# Reading a nanobody interface with a bacterial acetyltransferase

The starting design is a 120-residue nanobody modelled against an acetyltransferase from Lactobacillaceae. Every structure and change in binding described here is a computational prediction, not an experimental observation.

Target sequence: MIEFTPATTSDLPKIVAIYNETIPTHQATADLQPQTVAEKQAWFAAHNNHFPAWMIQVDHKIVGWLTLSAYSDRSAYDQTAEISLYLDVAARGHHVGSAALAFVDREAPKHDLTTVLARIFGHNQASRNLFTKFGYDHWGHLPAIAILPEGEADLEVYGKHFKSRA

Starting design: QVQLVESGGALVQPGGSLRLSCAASGRTFLILSMRWYRQAPGKEREWVAYISSSGGFILYEDSVKGRFTISRDDARNTVYLQMNSLKPEDTAVYYCAAGRGLNKFDREYWGQGTQVTVSS

Predicted complex (target, then binder):
């Protein structure tokens, strides 16, 4: 059973731990050094009912986290979020990525969000396939924008619009 | 490179007020987001407040909301923390920190800290 529960401040150490596990893979994040709980506290505090954060559980065990974070603080972008989805190795074989994107499809309109963006390294084919499967379109290609230890990396921007004519 | 120097820490009575300053040296202050942290004896360092580089986006930790105000003076390359209605649990060393936005910590710079003691 896959469950999504609102994240609280007490979850932040687990959020940071899962995030840091992805850094050496060079697949999910451009950060090259481990982050600390203290460094992420302000980032976490920026999440609320409009820009939510969730913990992801499989059989009541935390295996990941999911956020819809503000794209920009400028008011024209107030209904645009960037998705972050980070999964522990324990999430393998449970279709957690698919469940998370299906959950976002149901939740984004409830939070007054009409656009969700994902920024994905060009070489992260698994994420590109997952987002394409869930109806995200390829909106942008930023060539060689990142320098990773193994060389240059492209950034791909995927996006999806949600109806909110309430 | 940015160097940060905090000042203004003092001994104050409960209910009192205090203003901390964090002076930044360097030409990059205008692009830096600024933060205050605090560390009480025997505790982990905890975030207190954040202000964006433009000054237009401000966040507070829940226990200080309504009592503390972060502000910045770009002409003086200085960030402030106005602390009102101080409580004994506000006793800590206060640190300022600088970075490039909410999510960017690779180049976060820290000050040396200033002691605030709230005691009768």
């Amino acid at each position: 059973m896959i469950e999504f529960t609102p994240a609280t401040t007490s979850d932040l150490p687990k959020i940071v731990a899962i995030y840091n596990e992805t850094i050496p893979t060079h697949q999910a994040t451009a950060d090259l050094q481990p982050q600390t709980v203290a460094e992420k506290q302000a980032w976490f505090a920026a999440h609320n009912n409009h820009f939510p954060a969730w913990m992801i559980q499989v059989d009541h065990k935390i295996v990941g986290w999911l956020t819809l974070s503000a794209y920009s603080d400028r008011s024209a972008y107030d209904q645009t979020a960037e998705i972050s989805l980070y999964l522990d190795v324990a999430a393998r074989g449970h279709h957690v990525g698919s469940a998370a994107l299906a959950f976002v499809d149901r939740e984004a309109p409830k939070h007054d969000l009409t656009t969700v963006l994902a920024r994905i390294f060009g070489h992260n084919q698994a994420s590109r396939n997952l987002f394409t499967k869930f109806g995200y379109d390829h909106w942008g290609h930023l060539p060689a924008i990142a320098i990773l230890p193994e060389g240059e990396a492209d950034l791909e921007v995927y996006g999806k619009h949600f109806k909110s004519r309430a | 490179q940015v160097q940060l120097v905090e000042s203004g820490g003092a001994l104050v009575q409960p209910g009192g007020s205090l203003r901390l300053s964090c002076a930044a040296s360097g030409r990059t202050f205008l692009i830096l987001s600024m933060r205050w942290y605090r560390q009480a004896p025997g505790k982990e360092r905890e975030w207190v407040a954040y202000i964006s580089s433009s000054g237009g986006f401000i966040l507070y930790e829940d226990s200080v909301k309504g009592r503390f105000t972060i502000s910045r003076d770009d002409a003086r390359n200085t960030v402030y923390l106005q602390m009102n209605s101080l409580k004994p649990e506000d006793t800590a060393v206060y640190y300022c920190a600088a970075g490039r936005g909410l999510n960017k910590f690779d180049r976060e710079y820290w000050g040396q800290g200033t002691q605030v003691t709230v005691s009768s």

Numbering is sequential along each chain. The nanobody's framework residues Tyr37 and Trp47, CDR2 residues Tyr50 and Leu59, and CDR3 residue Leu102 lie along a target helix, from Ala38 to Ala46. Also in CDR3, Phe105 rests on target Gln35 and Lys40, and Asp106 sits near target Asp31.

Each variant is made from, and compared with, the template: the best design so far.

## 1. L59W

Q: The binder's Leu59 rests on target Ala45 and Ala46. What does tryptophan do here?

A: It makes a poorer predicted binder, and the template stays. No reliable pose emerges, though the indole may be too bulky for this alanine patch.

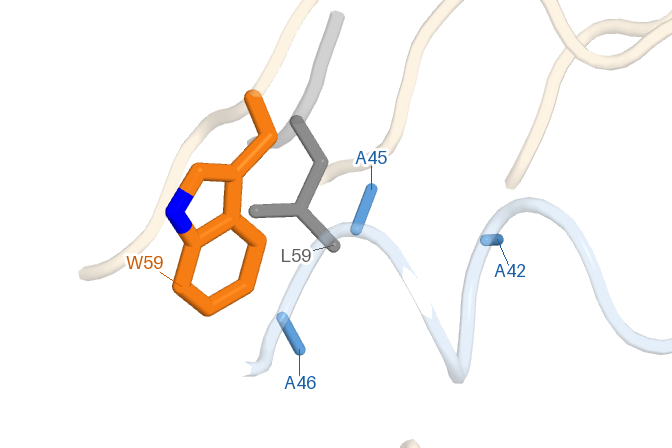
L59W beside target Ala42, Ala45 and Ala46, with the old side chain gray, the new one orange and target residues blue. These views use one predicted model apiece and draw its polar contacts as dashes; the discussion ignores those that don't recur across predictions.

## 2. D106V

Q: CDR3's Asp106 lies near target Asp31, which is also negative. How does valine compare?

A: This variant is a far better predicted binder and becomes the template. Val106 makes no lasting contact, and its neighbour Phe105 leaves target Gln35 and Lys40, so new contacts do not explain the gain. Relief of charge repulsion probably contributes, and valine's compact, branched shape may help settle the loop.

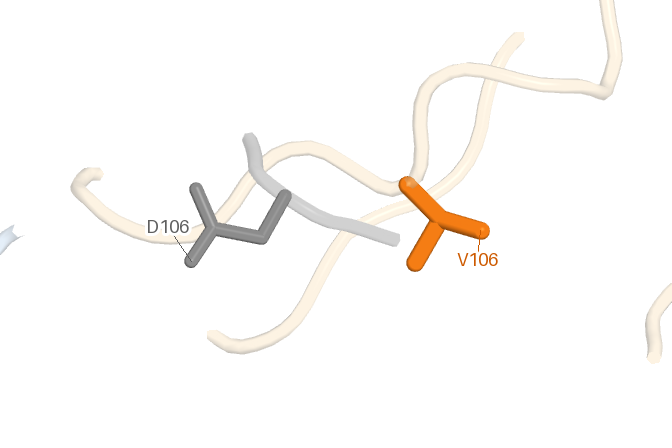
D106V, with the previous binder overlaid on the new pose.

## 3. E108L

Q: Glu108, also in CDR3, has no stable partner on the target. What follows from a mutation to leucine?

A: The result is a better predicted binder, so the template now carries D106V and E108L. The pose shifts, and Leu108 lies against target Glu39, hydrogen-bonding to it through the backbone. Binder Lys104 gains a backbone bond to target Lys40, packing against Trp43 and a hydrogen bond to Ser84, while binder Phe105 loses a contact with Glu39. Removing a negative charge plausibly lets the loop approach that target glutamate.

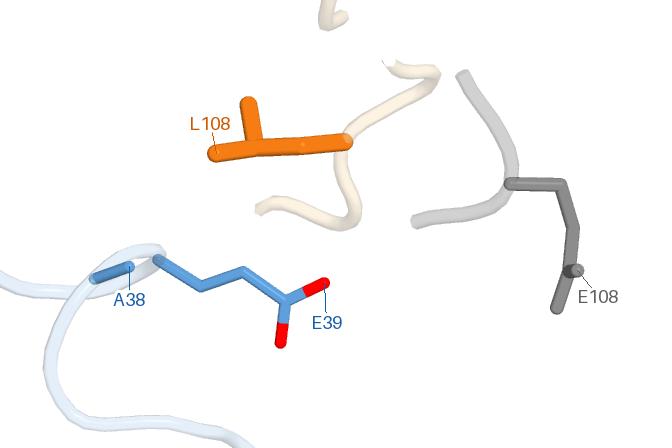
E108L near target Ala38 and Glu39, with the previous binder overlaid on the new pose.

## 4. V106S

Q: In the shifted pose, the backbone of binder Val106 hydrogen-bonds to target Gln35. What happens with a small, polar serine?

A: Serine gives a far poorer predicted binder, and valine stays. Ser106 only grazes target Asp31, Gln35 and Lys40. Binder Asn103 and Phe105 pick up contacts, but Lys104 loses target Trp43 and Ser84. Being uncharged is apparently not enough at position 106: valine's shape may help position its neighbours.

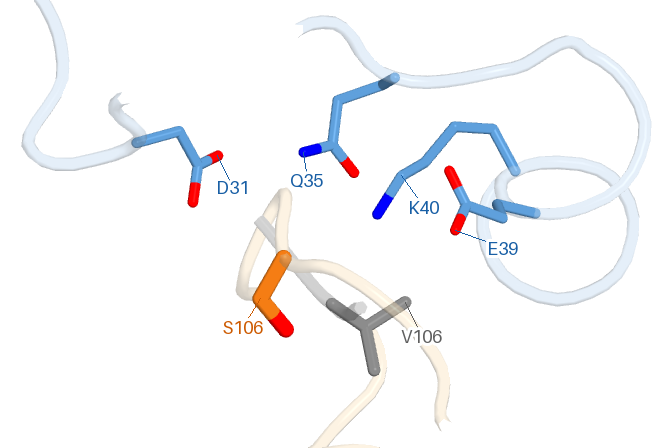
V106S with target Asp31, Gln35, Glu39 and Lys40.

## 5. K104D

Q: CDR3's Lys104 lies against target Trp43, Ser84 and Tyr86, hydrogen-bonding to Ser84 and, by its backbone, to Lys40. What if its charge is reversed?

A: The variant is a much poorer predicted binder and is set aside. Asp104 finds no steady partner, and binder Val106 and Arg107 lose polar contacts. CDR2 gains contacts with target Asp73 and Ala46 without making up the difference. Aspartate probably lacks the reach and chemistry to anchor the loop.

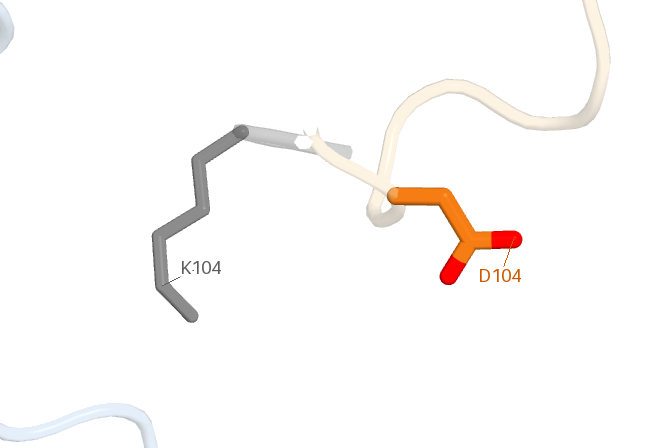
K104D, with the previous binder superimposed on the new pose.

## 6. L102G

Q: Leu102 of CDR3 sits on target Ala42 and Trp43. How does the design fare without this side chain?

A: It is a far poorer predicted binder, so leucine remains. The complex cannot be placed with confidence. Glycine presumably both removes hydrophobic packing and loosens the loop.

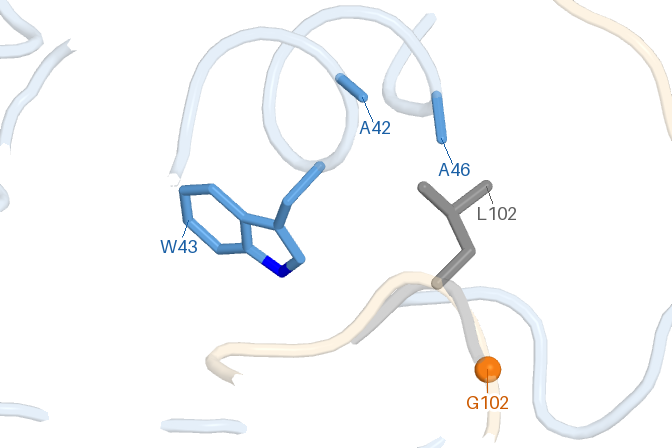
L102G beside target Ala42, Trp43 and Ala46.

## 7. V106K

Q: Binder Val106 bonds through its backbone to target Gln35, with acidic target residues nearby. What does a positive lysine do?

A: Lysine yields a far poorer predicted binder and is not kept. It only brushes target Asp31 and Gln35, and binder Lys104 loses contacts with target Lys40, Trp43 and Ser84. No salt bridge forms at position 106, where shape seems to matter more than opposite charge.

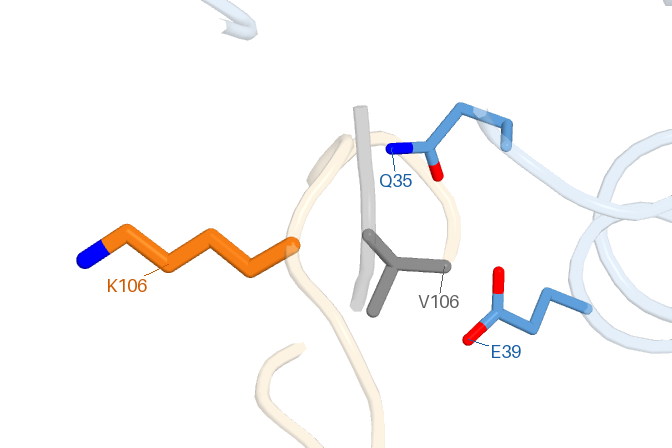
V106K with target Gln35 and Glu39.

## 8. K104P

Q: Binder Lys104 meets target Trp43, Ser84 and Tyr86, while its backbone bonds to Lys40. How does a rigid proline compare?

A: This is a much poorer predicted binder, with no dependable pose, and the template holds. Proline has neither a backbone NH nor a long side chain, and either loss could unseat the loop.

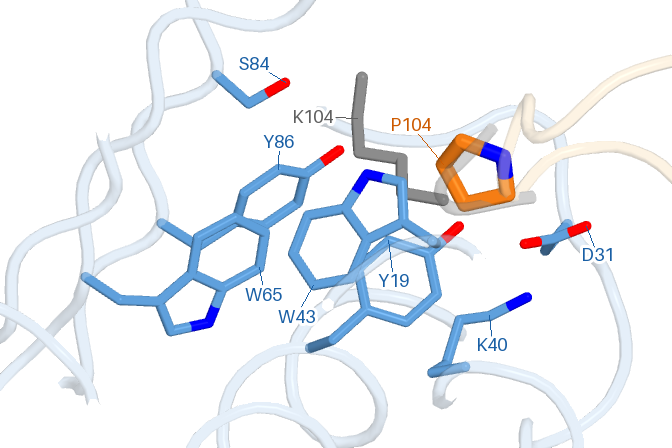
K104P among target residues including Lys40, Trp43, Ser84 and Tyr86.

## 9. V106L

Q: Binder Val106 engages target Gln35 by its backbone. What comes of leucine, also hydrophobic and one carbon larger?

A: A far poorer predicted binder results, so valine stays. The bond to Gln35 survives, but binder Arg107 loses its salt bridge to target Asp31, Leu108 its bond to target Glu39, and Trp110 its packing on target Ala38. Together with serine and lysine, this suggests that the loop depends on valine's small, beta-branched form.

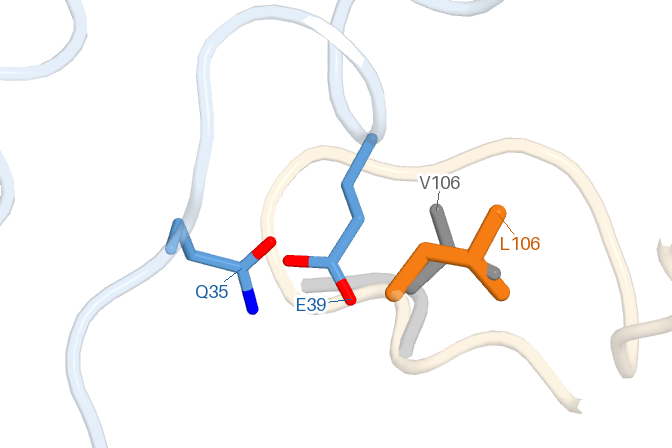
V106L near target Gln35 and Glu39.

## 10. R107Y

Q: CDR3's Arg107 forms salt bridges with target Asp31 and Glu39, bonds to the backbone of Gln33 and Pro34, and lies against Gln33 and Gln35. What does tyrosine make of this site?

A: The variant is a far poorer predicted binder and is dropped. Tyr107 holds no stable contact, and the backbone bonds from binder Phe105, Val106 and Leu108 disappear, although contacts arise elsewhere with target Tyr19, Ala46 and Asp73. Arginine's charge and hydrogen-bond donors probably pin this whole stretch down.

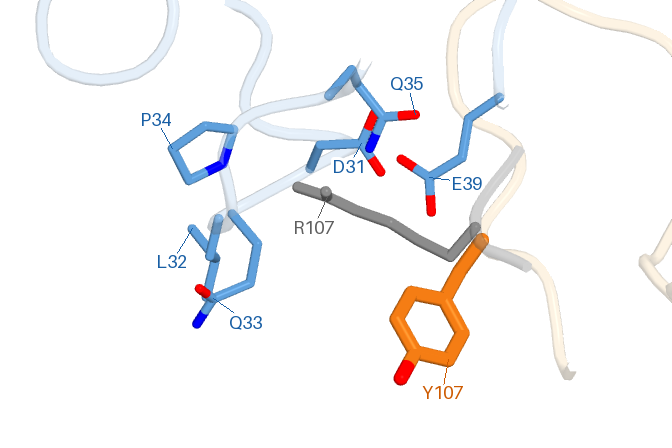
R107Y with target Asp31, Gln33, Pro34, Gln35 and Glu39.

## 11. K104Y

Q: The target partners of binder Lys104 include the aromatic Trp43 and Tyr86, along with Ser84 and Lys40. What if position 104 becomes aromatic too?

A: Tyrosine makes a poorer predicted binder, and lysine is retained. Tyr104 keeps the backbone bond to target Lys40 and nestles against Tyr19, Gln35, Lys40, Trp43 and Trp65. However, the bond to target Ser84 goes, as do CDR3 backbone bonds to target Gln35 and Glu39. The ring seems to gain its packing by displacing the rest of the loop.

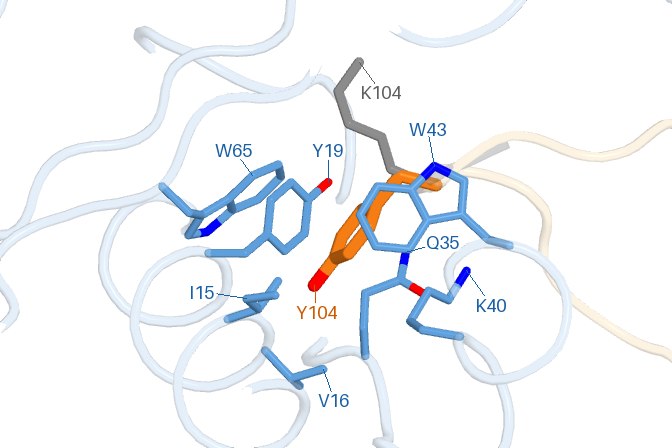
K104Y among target residues including Tyr19, Gln35, Lys40, Trp43 and Trp65.

## 12. L108Q

Q: Binder Leu108 rests on target Glu39 and bonds to it through the backbone. How does neutral, polar glutamine fare?

A: It gives a much poorer predicted binder, leaving the template unchanged. Gln108 has no lasting contact, binder Lys104 loses contacts with target Lys40, Trp43 and Ser84, and binder Phe105 returns to Glu39. This largely undoes the contacts gained with E108L, implying that leucine's nonpolar character matters beyond the removal of charge.

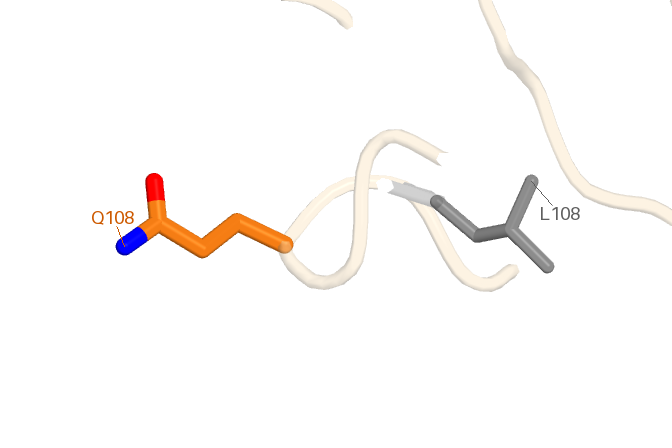
L108Q, with the previous binder overlaid on the new pose.

## 13. N103L

Q: Asn103 in CDR3 makes only glancing contact with target Trp43. What happens with leucine beside that ring?

A: The mutation produces a far poorer predicted binder and is not carried forward. No trustworthy pose emerges, and the contacts do not explain the loss. Asparagine may support a turn in the loop that leucine cannot.

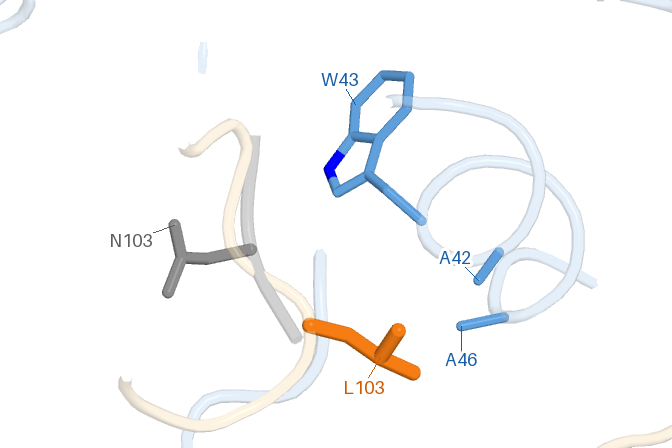
N103L near target Ala42, Trp43 and Ala46.

## 14. L59Y

Q: Back in CDR2, Leu59 covers target Ala45 and Ala46. What is the effect of tyrosine?

A: The variant is a far poorer predicted binder, so leucine stays. Tyr59 keeps Ala46 but loses Ala45. Other CDR2 residues gain contacts with target Asp73 and Ala70, while binder Trp110 comes off target Ala38. As with tryptophan, a large ring probably fits badly against the helix.

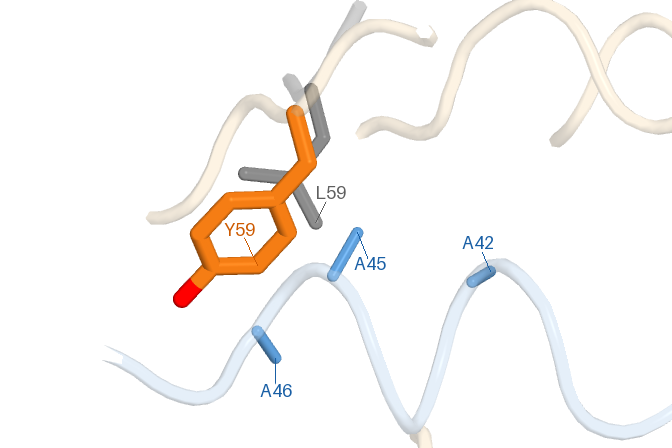
L59Y beside target Ala42, Ala45 and Ala46.

## 15. R107S

Q: Binder Arg107 links target Asp31 and Glu39 and contacts the loop between them. How does a small serine compare?

A: Serine makes a much poorer predicted binder, and arginine remains. Ser107 scarcely reaches target Asp31 and Gln35. Binder Val106 gains a backbone bond to target Lys40, but it and Phe105 lose theirs to Gln35, and binder Trp110 leaves target Ala38. With a large and a small neutral residue both falling short, arginine's combination of reach and charge looks important.

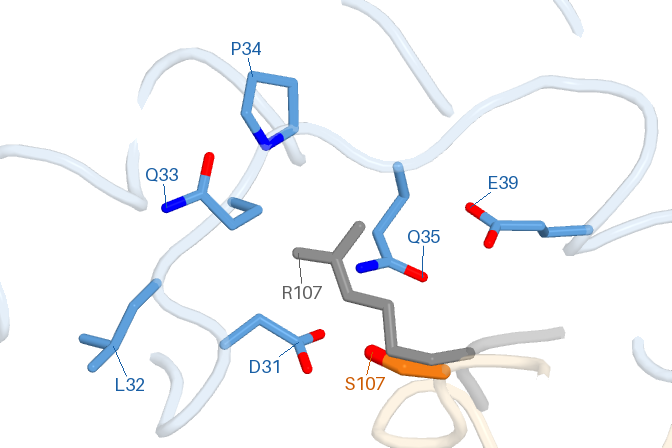
R107S with target Asp31, Gln33, Pro34, Gln35 and Glu39.

## 16. L102F

Q: Binder Leu102 touches target Ala42 and Trp43. What does the larger phenylalanine do there?

A: It gives a far poorer predicted binder, with no reliable pose, and is set aside. Since glycine also fares badly, the site probably suits a medium-sized aliphatic side chain.

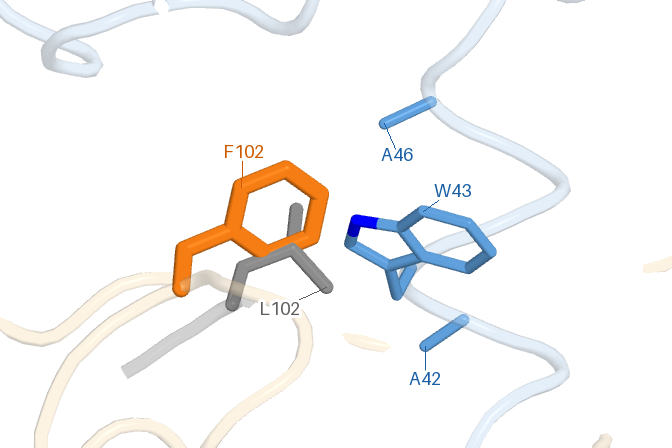
L102F beside target Ala42, Trp43 and Ala46.

## 17. F105L

Q: In the template, CDR3's Phe105 lies on target Tyr19 and Thr29, with a backbone bond to Gln35. What if leucine replaces the ring?

A: The result is a poorer predicted binder, and phenylalanine stays. Leu105 keeps the backbone bond but loses the packing, although binder Lys104 now touches target Tyr19. The broader ring likely covers a surface that leucine cannot span.

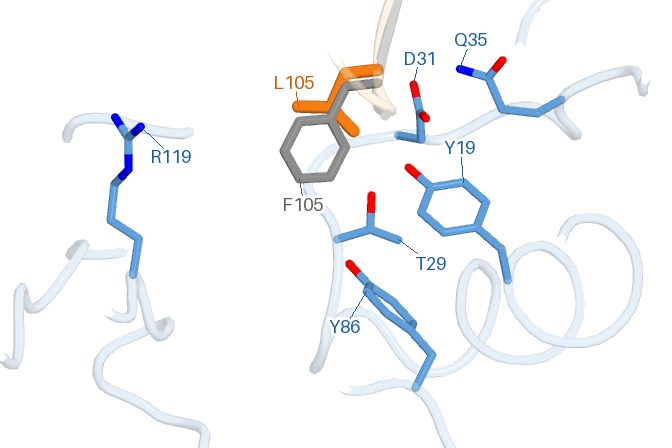
F105L among target residues including Tyr19, Thr29, Asp31 and Gln35.

## 18. F105R

Q: Binder Phe105 contacts target Tyr19, Thr29 and Gln35, not far from Asp31. How does arginine fare?

A: This variant is a poorer predicted binder, and the template stands. Arg105 keeps the backbone bond to Gln35 and leans on Asp31, but also approaches the target's positive Arg119. Binder Leu102 and Lys104 gain packing on target Ala46 and Tyr19, respectively. Repulsion and the lost aromatic contacts probably outweigh those gains.

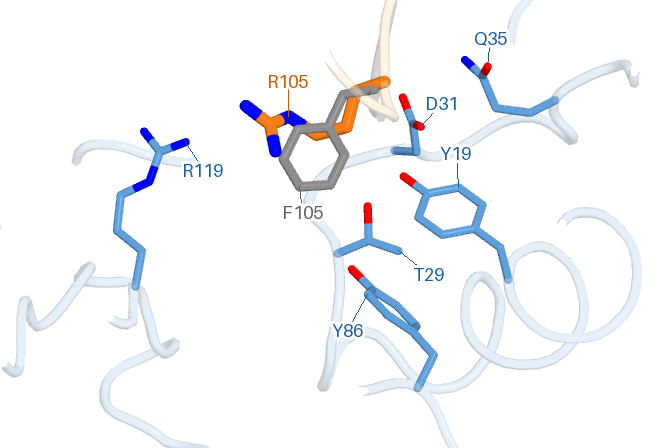
F105R among target residues including Tyr19, Asp31, Gln35 and Arg119.

## What this target wants from a binder

The best design overall carries D106V and E108L. It is a far better predicted binder than the start, with an interface modelled at moderate confidence.

Final design: QVQLVESGGALVQPGGSLRLSCAASGRTFLILSMRWYRQAPGKEREWVAYISSSGGFILYEDSVKGRFTISRDDARNTVYLQMNSLKPEDTAVYYCAAGRGLNKFVRLYWGQGTQVTVSS

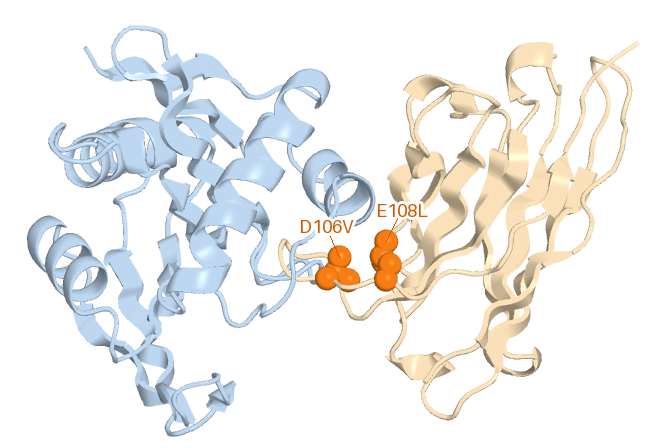
The final complex, with the target pale blue, the binder pale orange and the D106V and E108L side chains as orange spheres.

The predictions favor a binder that covers the target helix from Ala38 to Ala46 using Tyr37, Trp47, Tyr50 and Trp110, with medium-sized leucines at positions 59 and 102. Binder Phe57 adds a contact with target Asp73.

In CDR3, they favor a long lysine at 104 reaching target Trp43, Ser84 and Tyr86, an aromatic ring at 105 against target Tyr19 and Thr29, and arginine at 107 between target Asp31 and Glu39. Compact Val106 and nonpolar Leu108 appear to hold the binder's backbone against target Gln35 and Glu39, and binder Asn103 is worth keeping despite its slight contact.

They disfavor acidic residues at binder positions 104, 106 and 108, aromatic bulk at 59 and 102, and mutations that gain local contacts at the expense of CDR3's backbone hydrogen bonds to the target.